Tuning a minibinder against a Xenorhabdus peptidase A2 domain

The starting design is a 90-residue minibinder that lays its first strand alongside a strand of its target, a peptidase A2 domain-containing protein from Xenorhabdus. All structures and binding outcomes here are computed, not measured.

Target sequence: MTITDHLKELPDGYRWQSIPFTLTRNGIEISVLSGNKKINRMVIDTGASHTILFTRSTEGCAELSQRCPKKTIVAPDGVKLSAFIYQSPNEQIDFDGLLGDDFLSNRVLIISKDRLLISLPNNS

Starting binder: SRNYFVDIIILNDDDEEIRITKTPDSVIAETDDGNSLVIYRKNKKVYVLASSEFMKSLLKKIKDGEMSAEDIFERLGFRFLLELIREFLQ

A model of the two together, with the target as the first chain:
């Protein structure tokens, strides 16, 4: 049985990868790697222009800019992203960061209760 | 020219789907039966077109305050996705 048995039609011309995920009140949460450390609660955010990791320390920037501290993370499909380290606002944020347009651009995502499929980039 | 997009397909247990396409200037959500929601930016203004009561009710769940067109577009895109996931996938 293929991963697509419950879809009417998968878009042609893409290579697909299944991503482990959790649906939470924040949306779709997936894991990324920072070095050998797994960061488990990255929220897919189509409204974010760039990938962000939250911190509660003053190490993160208070306003996003090109001068913000950055950290390289690795997405589940192996793509490397330069995440801004952002000081979480004084809100009750219970997730680790946002995956934005730097990850999402030119991808197709297929989301159901039990599956998340992403299209893979065609070139490096 | 810099043209990019993100396509998101949300599929529920009844094999109904909603396709969401986001570009720099638009968010378009379409269901299998042709119902749609279009949010687009033109000349620093944001326009919203909803073709059904389902799409209108979804918009009403997204709270917005007085915001610039740029802020509304980004915030509405994220909030819209969250509400679609919540309502469509349960």
């Amino acid at each position: 049985m293929t991963i697509t048995d419950h879809l009417k039609e998968l878009p042609d011309g893409y290579r697909w990868q299944s991503i482990p995920f959790t649906l939470t009140r924040n949306g779709i949460e997936i894991s990324v790697l920072s070095g050998n450390k797994k960061i488990n609660r990255m929220v897919i955010d189509t409204g974010a222009s760039h990938t962000i990791l939250f911190t509660r320390s003053t190490e993160g920037c208070a306003e996003l800019s090109q001068r913000c501290p950055k950290k390289t993370i690795v997405a589940p499909d192996g793509v490397k992203l330069s995440a801004f380290i952002y000081q979480s606002p004084n809100e009750q944020i219970d997730f680790d960061g946002l995956l934005g347009d730097d990850f999402l651009s030119n991808r197709v995502l297929i989301i159901s209760k039990d599956r998340l499929l992403i299209s893979l980039p065609n070139n490096s | 020219s810099r043209n990019y997009f993100v396509d998101i397909i949300i599929l529920n247990d009844d094999d109904e789907e909603i396709r969401i396409t986001k570009t720099p200037d638009s968010v378009i959500a379409e269901t299998d039966d042709g119902n749609s929601l279009v949010i687009y930016r033109k000349n620093k203004k944001v326009y919203v077109l909803a073709s059904s009561e389902f799409m209108k009710s979804l918009l009403k769940k997204i709270k917005d305050g007085e915001m610039s067109a740029e802020d509304i577009f980004e915030r509405l895109g994220f909030r819209f996705l969250l509400e679609l996931i919540r309502e469509f996938l349960q």

Binder residues Phe5, Asp7, Ile9 and Leu11 form a ladder of backbone hydrogen bonds with target Asn106, Arg107, Leu109 and Ile111. From the binder's second strand, Lys22 reaches target Thr46 and Asp101, while its second helix presents Phe78, Leu82, Ile85 and Leu89 to the neighboring surface. All mutations are in the binder, and this design is the first running best.

1. Glycine goes in place of Asp15, which rests against target His6, and tyrosine in place of Phe78, which meets target Asp45. Is this a better binder than the running best? Prediction: no, they are on par, and the start stays. Tyr78 adds contact with target Val43 and a backbone hydrogen bond to Asp45. Gly15 only grazes the target and binder Lys22 loses its salt bridge, so gains and losses may cancel.

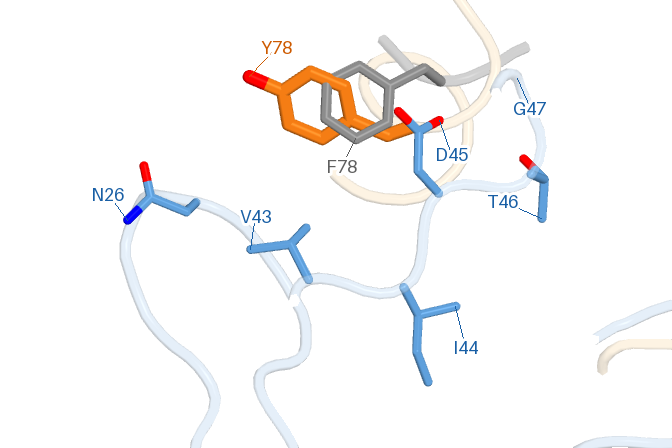
Tyrosine in place of Phe78 near target Val43 and Asp45, with the old side chain gray, the new one orange and target residues blue. The close-ups each come from a single predicted structure, whose polar contacts are dashed; the discussion ignores those that don't recur across predictions.

2. Phe5 hydrogen-bonds to target Asn106 through the backbone, while Arg19 has no lasting target contact. Would tyrosine in place of Phe5 and glycine in place of Arg19 raise or lower binding? Prediction: most likely lower it, and sharply. No reliable bound arrangement emerges. A flexible glycine may destabilize the binder's second strand, though the two mutations cannot be separated.

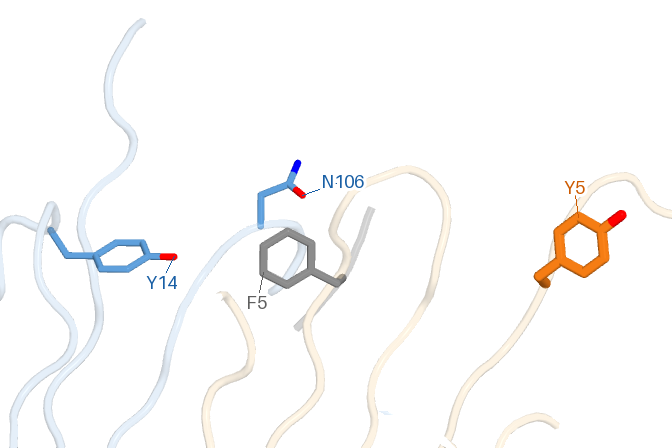
Tyrosine in place of Phe5, overlaid on the earlier pose beside target Tyr14 and Asn106.

3. Ile9 lies against target Ile110, and Leu81 skims target Thr46. Does valine in place of Ile9, with phenylalanine in place of Leu81, cost any binding? Prediction: no, binding holds, though the mutant is not adopted. Valine, another branched residue suited to strands, preserves the ladder and the packing. Phe81 reaches target Ile28 and Ile111 without evident net benefit.

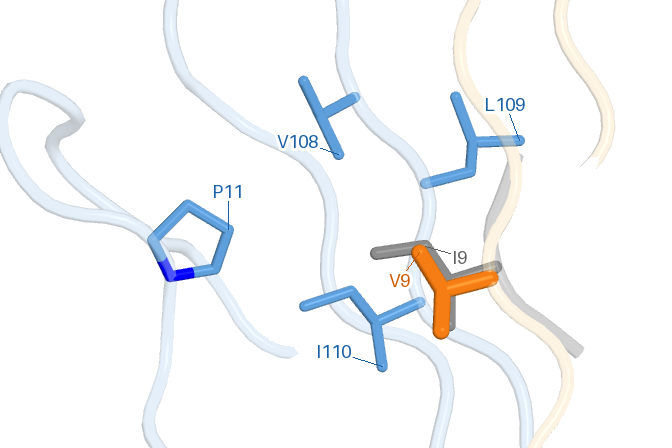
Valine in place of Ile9, near target Val108, Leu109 and Ile110.

4. Suppose methionine goes in place of Ile9, beside target Ile110, and valine in place of Leu82, which touches target Asn26. What happens to binding? Prediction: probably little change, so the start remains. Met9 keeps the same partners, and Val82 meets target Asn26 and Gly27. Position 9 seems to accept several hydrophobic shapes.

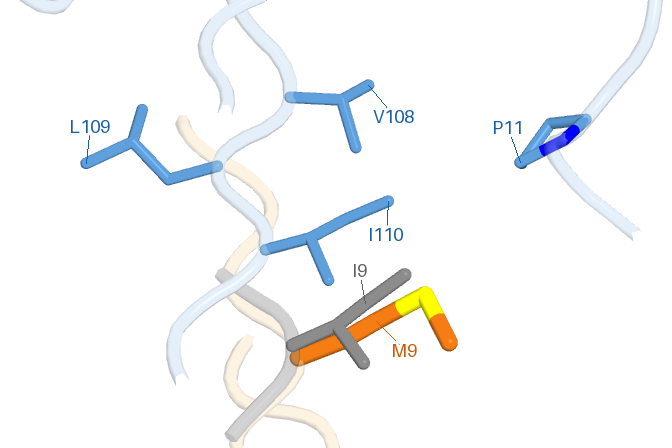
Methionine in place of Ile9, near target Pro11 and Ile110.

5. On the second helix, Ile85 contacts target Ile28 and Leu89 contacts target Ser112. Is a mutant with lysine in place of Ile85 and arginine in place of Leu89 the better binder? Prediction: no, it is worse. It cannot be placed on the target with confidence, plausibly because charged groups now face a partly oily surface.

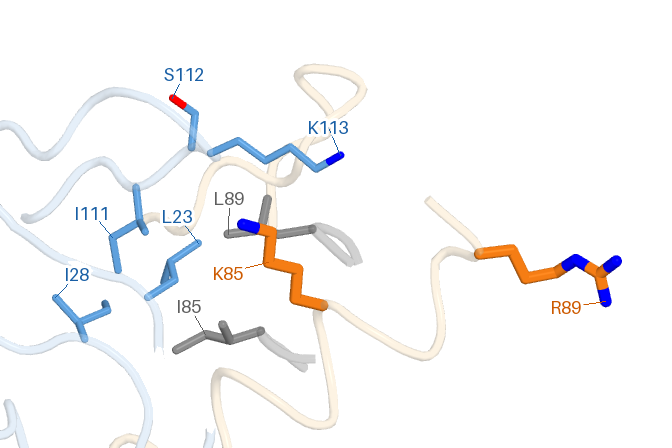
Lysine in place of Ile85 and arginine in place of Leu89, overlaid on the earlier pose near target Leu23, Ile28 and Ser112.

6. Leu81 brushes target Thr46, and Arg86 hydrogen-bonds to the backbone of target Arg25. Do glutamine in place of Leu81 and lysine in place of Arg86 make a better binder? Prediction: no, about equal, and neither is kept. Gln81 gains a hydrogen bond to target Thr46 while Lys86 gives up arginine's, perhaps an even trade.

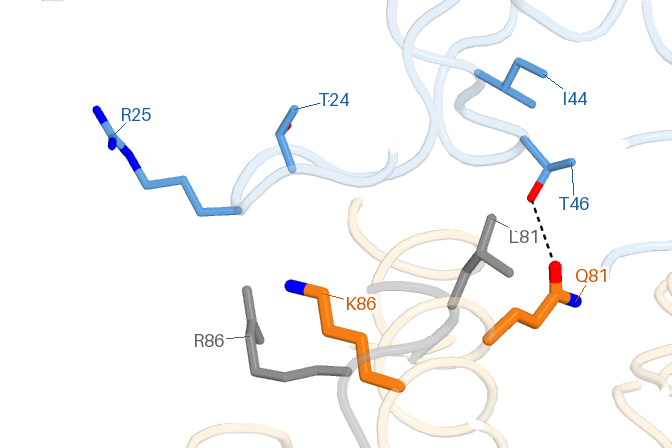
Glutamine in place of Leu81 and lysine in place of Arg86, with target Arg25 and Thr46.

7. Asp7 pairs its backbone with target Arg107 and Leu109 and leans on Val108. Would glutamine in place of Asp7 raise or lower binding? Prediction: raise it, most likely, making this the running best. The contacts are unchanged and do not explain the gain. A neutral side chain may be easier than a charged one to shelter beside the target's valine.

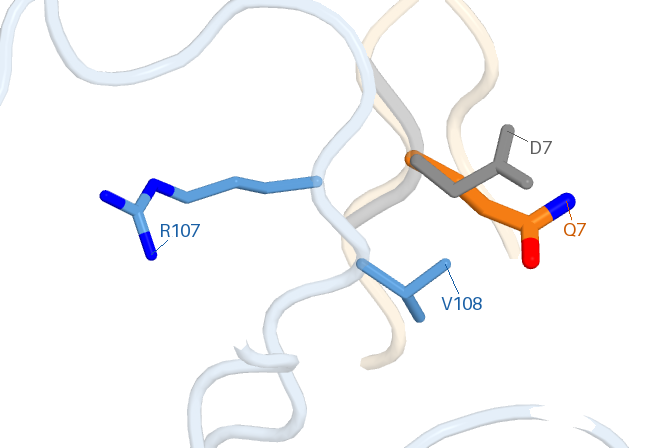
Glutamine in place of Asp7, beside target Arg107 and Val108.

8. Asp13, in a binder loop, forms a salt bridge with target Lys113, while Phe80 has no regular target partner. Does tyrosine in place of both Asp13 and Phe80 cost anything? Prediction: yes, much binding is lost. Tyr13 still touches the lysine but cannot pair with its charge. That may drive the loss, despite extra packing by binder Phe78, although Tyr80 could contribute.

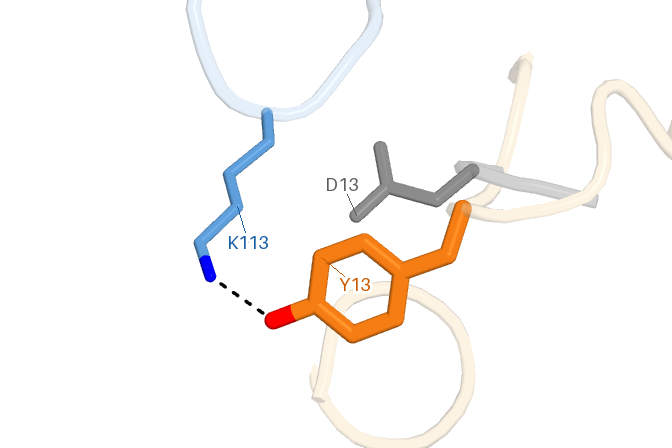
Tyrosine in place of Asp13, beside target Lys113.

9. Leu11 touches target Ile3 and Leu7 and pairs with the backbone of Ile111. Suppose isoleucine goes in place of both Leu11 and Phe80, which sits off the interface: what happens? Prediction: binding likely improves, and both mutations carry forward. Ile11 keeps the backbone pairing and nestles against target Leu7 and Ile110, while Ile80 stays out of contact. Isoleucine's preference for strands may help, but neither mutation is tested alone.

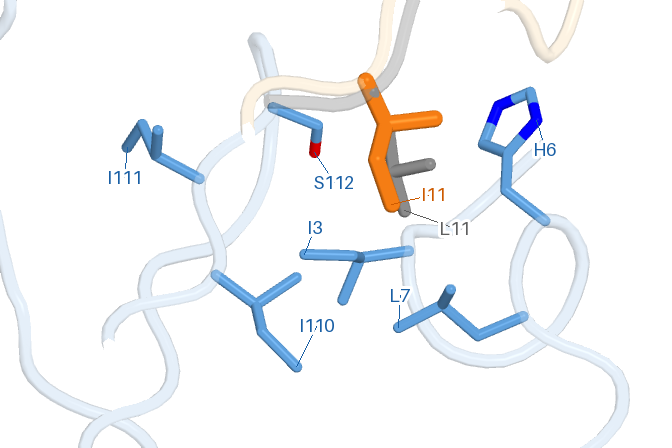
Isoleucine in place of Leu11, among target Ile3, Leu7, Ile110 and Ile111.

10. Gln7 lies over target Val108, and Glu74 meets target Gly47. Is the mutant with tyrosine in place of Gln7 and asparagine in place of Glu74 the better binder? Prediction: no, it is worse. Tyr7 retains the strand contacts, while the shorter Asn74 hardly reaches the target. Either that retreat or the bulky ring could be responsible.

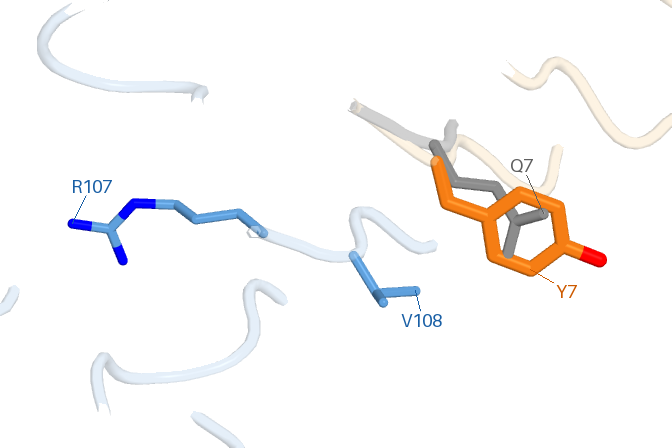
Tyrosine in place of Gln7, beside target Arg107 and Val108.

11. Leu82 now only skims the target loop from Arg25 to Gly27, while Leu89 rests on target Leu23 and Ser112. Do methionine in place of Leu82 and arginine in place of Leu89 beat the running best? Prediction: no, this is a poorer binder. Neither new residue holds a target contact. As in mutant 5, arginine may suit the spot beside target Leu23 badly.

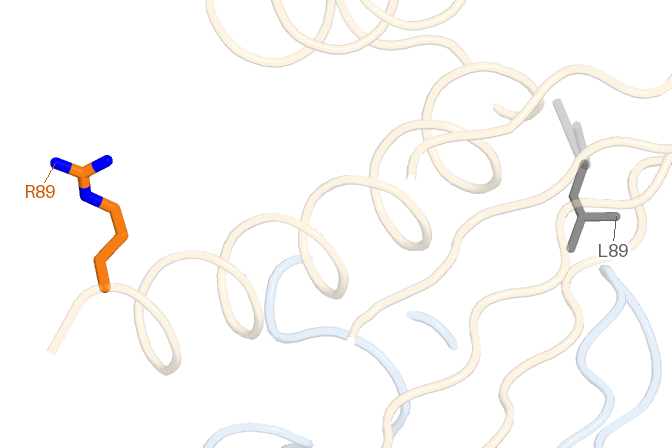
Arginine in place of Leu89, with the old binder overlaid on the new pose and no target residue close enough to draw.

12. Tyr4 touches target Asp101, and Glu87 makes no consistent target contact. Would phenylalanine in place of Tyr4 and leucine in place of Glu87 raise or lower binding? Prediction: most likely raise it, and both join the running best. Phe4, lacking the hydroxyl, settles against target Ser105, while Leu87 remains off the interface. These contacts offer no clear explanation.

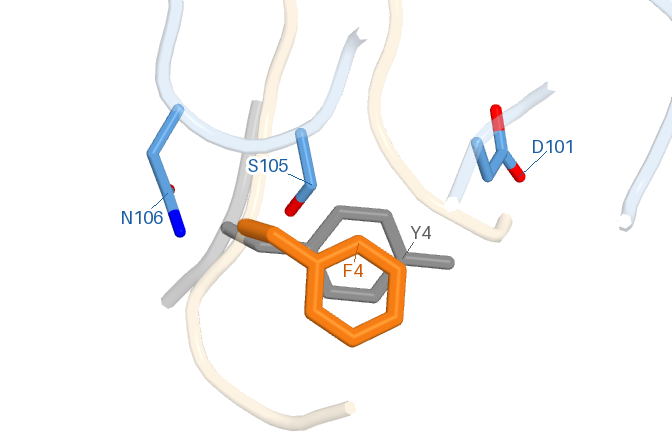
Phenylalanine in place of Tyr4, near target Asp101, Ser105 and Asn106.

13. Leu76, in the second helix, has no stable contact with the target. Does arginine in place of Leu76 cost any binding? Prediction: yes, a great deal. Arg76 finds no partner either, but binder Gly77, Phe78 and Leu82 lose contacts with target Thr46, Val43 and Asn26, respectively. The leucine probably helps hold the helix in position.

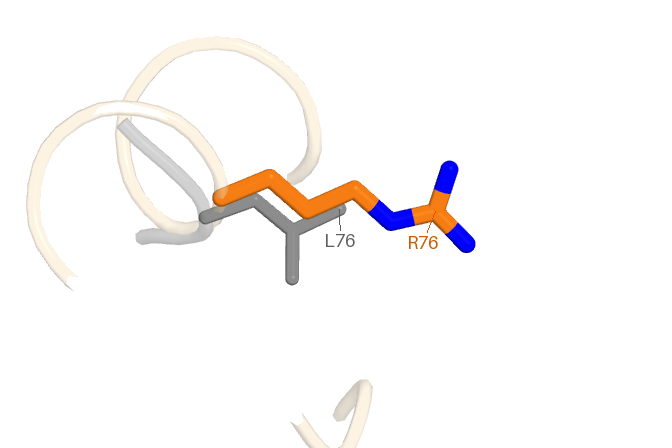
Arginine in place of Leu76, with no target residue near enough to show.

14. Leu89 now sits among target Leu23, Ile111, Ser112 and Lys113. Suppose glutamine goes in place of Leu89: what happens to binding? Prediction: it probably weakens greatly. Gln89 hydrogen-bonds to the backbone of target Lys113 but loses Ile111 and Ser112, and other helix contacts slip. The new bond apparently cannot replace leucine's hydrophobic fit.

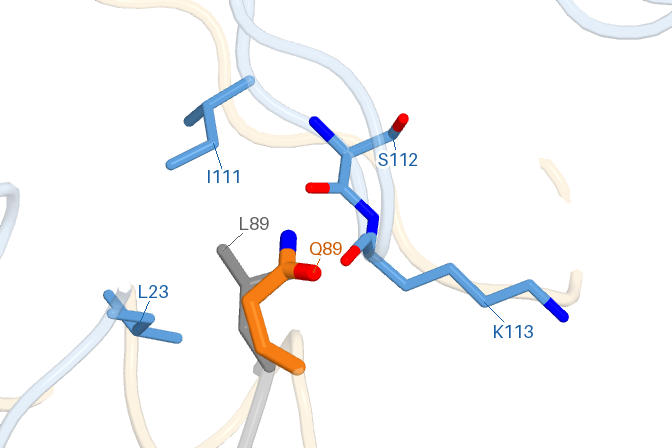
Glutamine in place of Leu89, among target Leu23, Ile111, Ser112 and Lys113.

15. Leu81 grazes target Ile44 and Thr46, and Leu82 contacts target Asn26. Is the mutant with alanine in place of Leu81 and tyrosine in place of Leu82 better? Prediction: no, far worse. Ala81 falls out of contact, while Tyr82 spreads along the target loop and hydrogen-bonds to its Arg25 backbone. Binder Glu74 and Gly77 lose their holds, suggesting that the changes in size shift the helix.

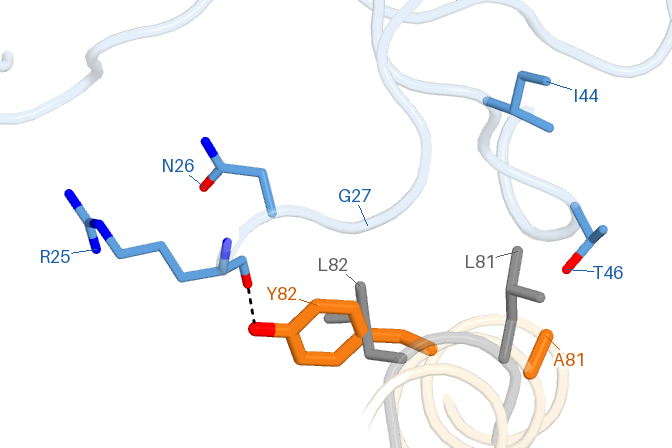
Alanine in place of Leu81 and tyrosine in place of Leu82, near target Arg25, Asn26 and Thr46.

16. Phe78 presses against target Val43 and Asp45, with Leu81 at the edge of target Ile44 and Thr46. Do tryptophan in place of Phe78 and aspartate in place of Leu81 improve on the running best? Prediction: no, this binder is much poorer. Asp81 hydrogen-bonds to target Thr46, but Trp78 loses target Val43 and binder Lys22 loses its salt bridge. An oversized ring, a partly buried charge or both may be responsible.

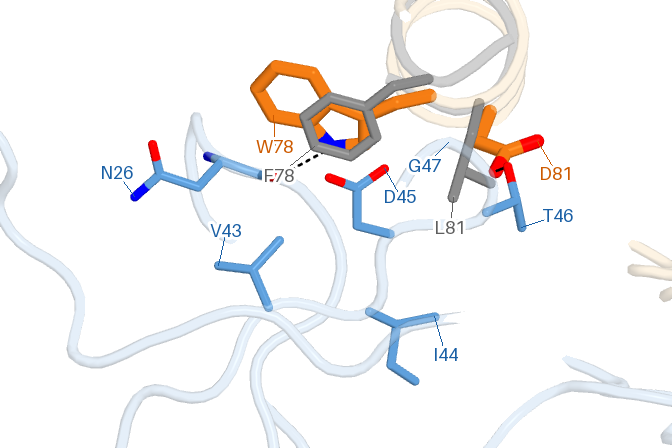
Tryptophan in place of Phe78 and aspartate in place of Leu81, near target Val43, Asp45 and Thr46.

17. Phe4 touches target Ser105, and Leu89 occupies the site by target Leu23 and Ile111. Would lysine in place of Phe4 and tyrosine in place of Leu89 raise or lower binding? Prediction: most likely lower it, by a wide margin. Lys4 makes only glancing contact, and Tyr89 misses target Ile111. Poorer packing at both ends of the interface is a plausible cause.

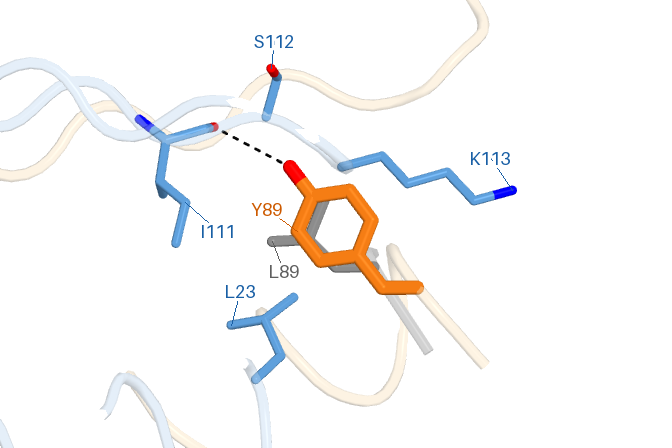
Tyrosine in place of Leu89, near target Leu23, Ile111 and Lys113.

18. Lys22 hydrogen-bonds to the backbone of target Thr46 and forms a salt bridge with Asp101. Does glycine in place of Lys22, with phenylalanine in place of Leu89 beside target Leu23, cost anything? Prediction: yes, binding falls steeply. Phe89 keeps leucine's partners, whereas Gly22 keeps none of lysine's. Removing the lysine is the likelier cause, though it is not isolated.

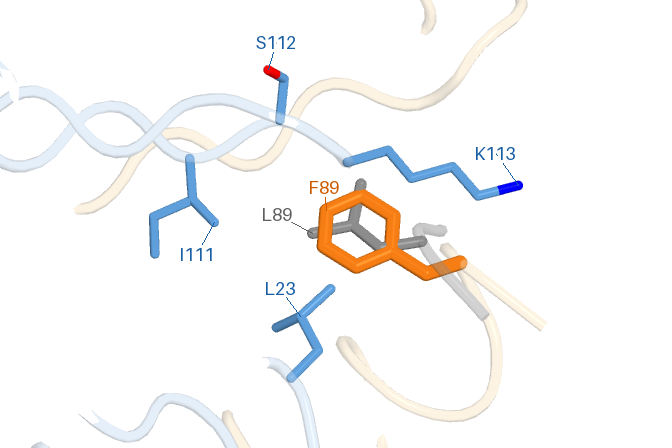
Phenylalanine in place of Leu89, among target Leu23, Ile111, Ser112 and Lys113.

19. Phe5 and Gly77 make backbone hydrogen bonds to target Asn106 and Thr46, respectively. Suppose arginine goes in place of Phe5 and proline in place of Gly77: what happens? Prediction: binding likely improves, and both are kept. Those bonds survive, Pro77 also fits against target Thr46, and binder Phe78 gains a backbone hydrogen bond to it. Rigid proline may steady this stretch, although Arg5 could share the credit.

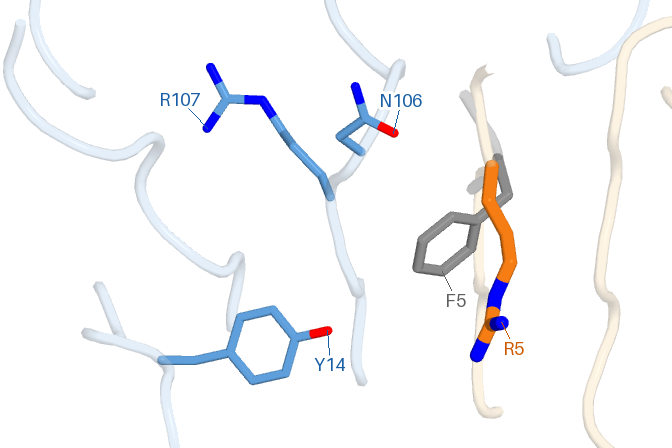
Arginine in place of Phe5, near target Tyr14, Asn106 and Arg107.

The best design overall is mutant 19, which carries Phe4, Arg5, Gln7, Ile11, Pro77, Ile80 and Leu87. It is predicted to bind far better than the start, with a confidently modelled interface.

Final binder: SRNFRVQIIIINDDDEEIRITKTPDSVIAETDDGNSLVIYRKNKKVYVLASSEFMKSLLKKIKDGEMSAEDIFERLPFRILLELIRLFLQ

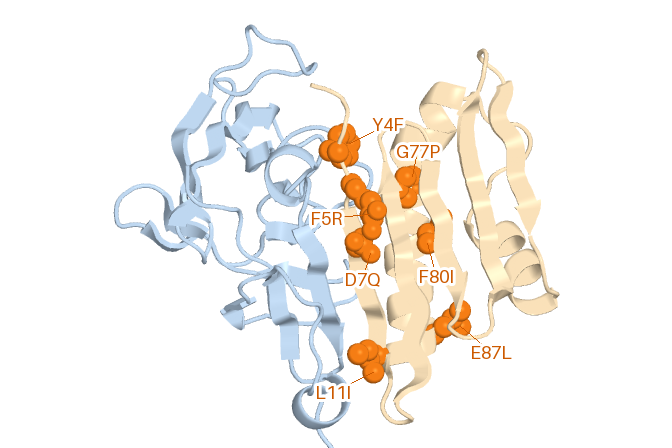
The final complex, with the target pale blue, the binder pale orange and side chains that differ from the start as orange spheres.

The predictions favor a binder strand that pairs with the target backbone from Asn106 to Ile111. Along that strand, neutral glutamine does better than aspartate at position 7, position 9 accepts isoleucine, valine or methionine, and isoleucine fits at 11. Binder Asp13 and Lys22 look worth keeping as charge partners for target Lys113 and Asp101, although each is only removed alongside another mutation.

On the helix, the favored design sets Pro77 against target Thr46, a medium-sized aromatic ring at 78 against target Val43 and Asp45, and aliphatic side chains at 82, 85 and 89. Single mutations make the clearest case for keeping Leu89 at the interface and Leu76 away from it. Paired mutations suggest, less firmly, avoiding glycine at 19 or 22, positive charge at 85 or 89, alanine or aspartate at 81, and larger side chains at 78, 82 or 89. Across these predictions, a new hydrogen bond does not make up for disturbing the helix's existing contacts.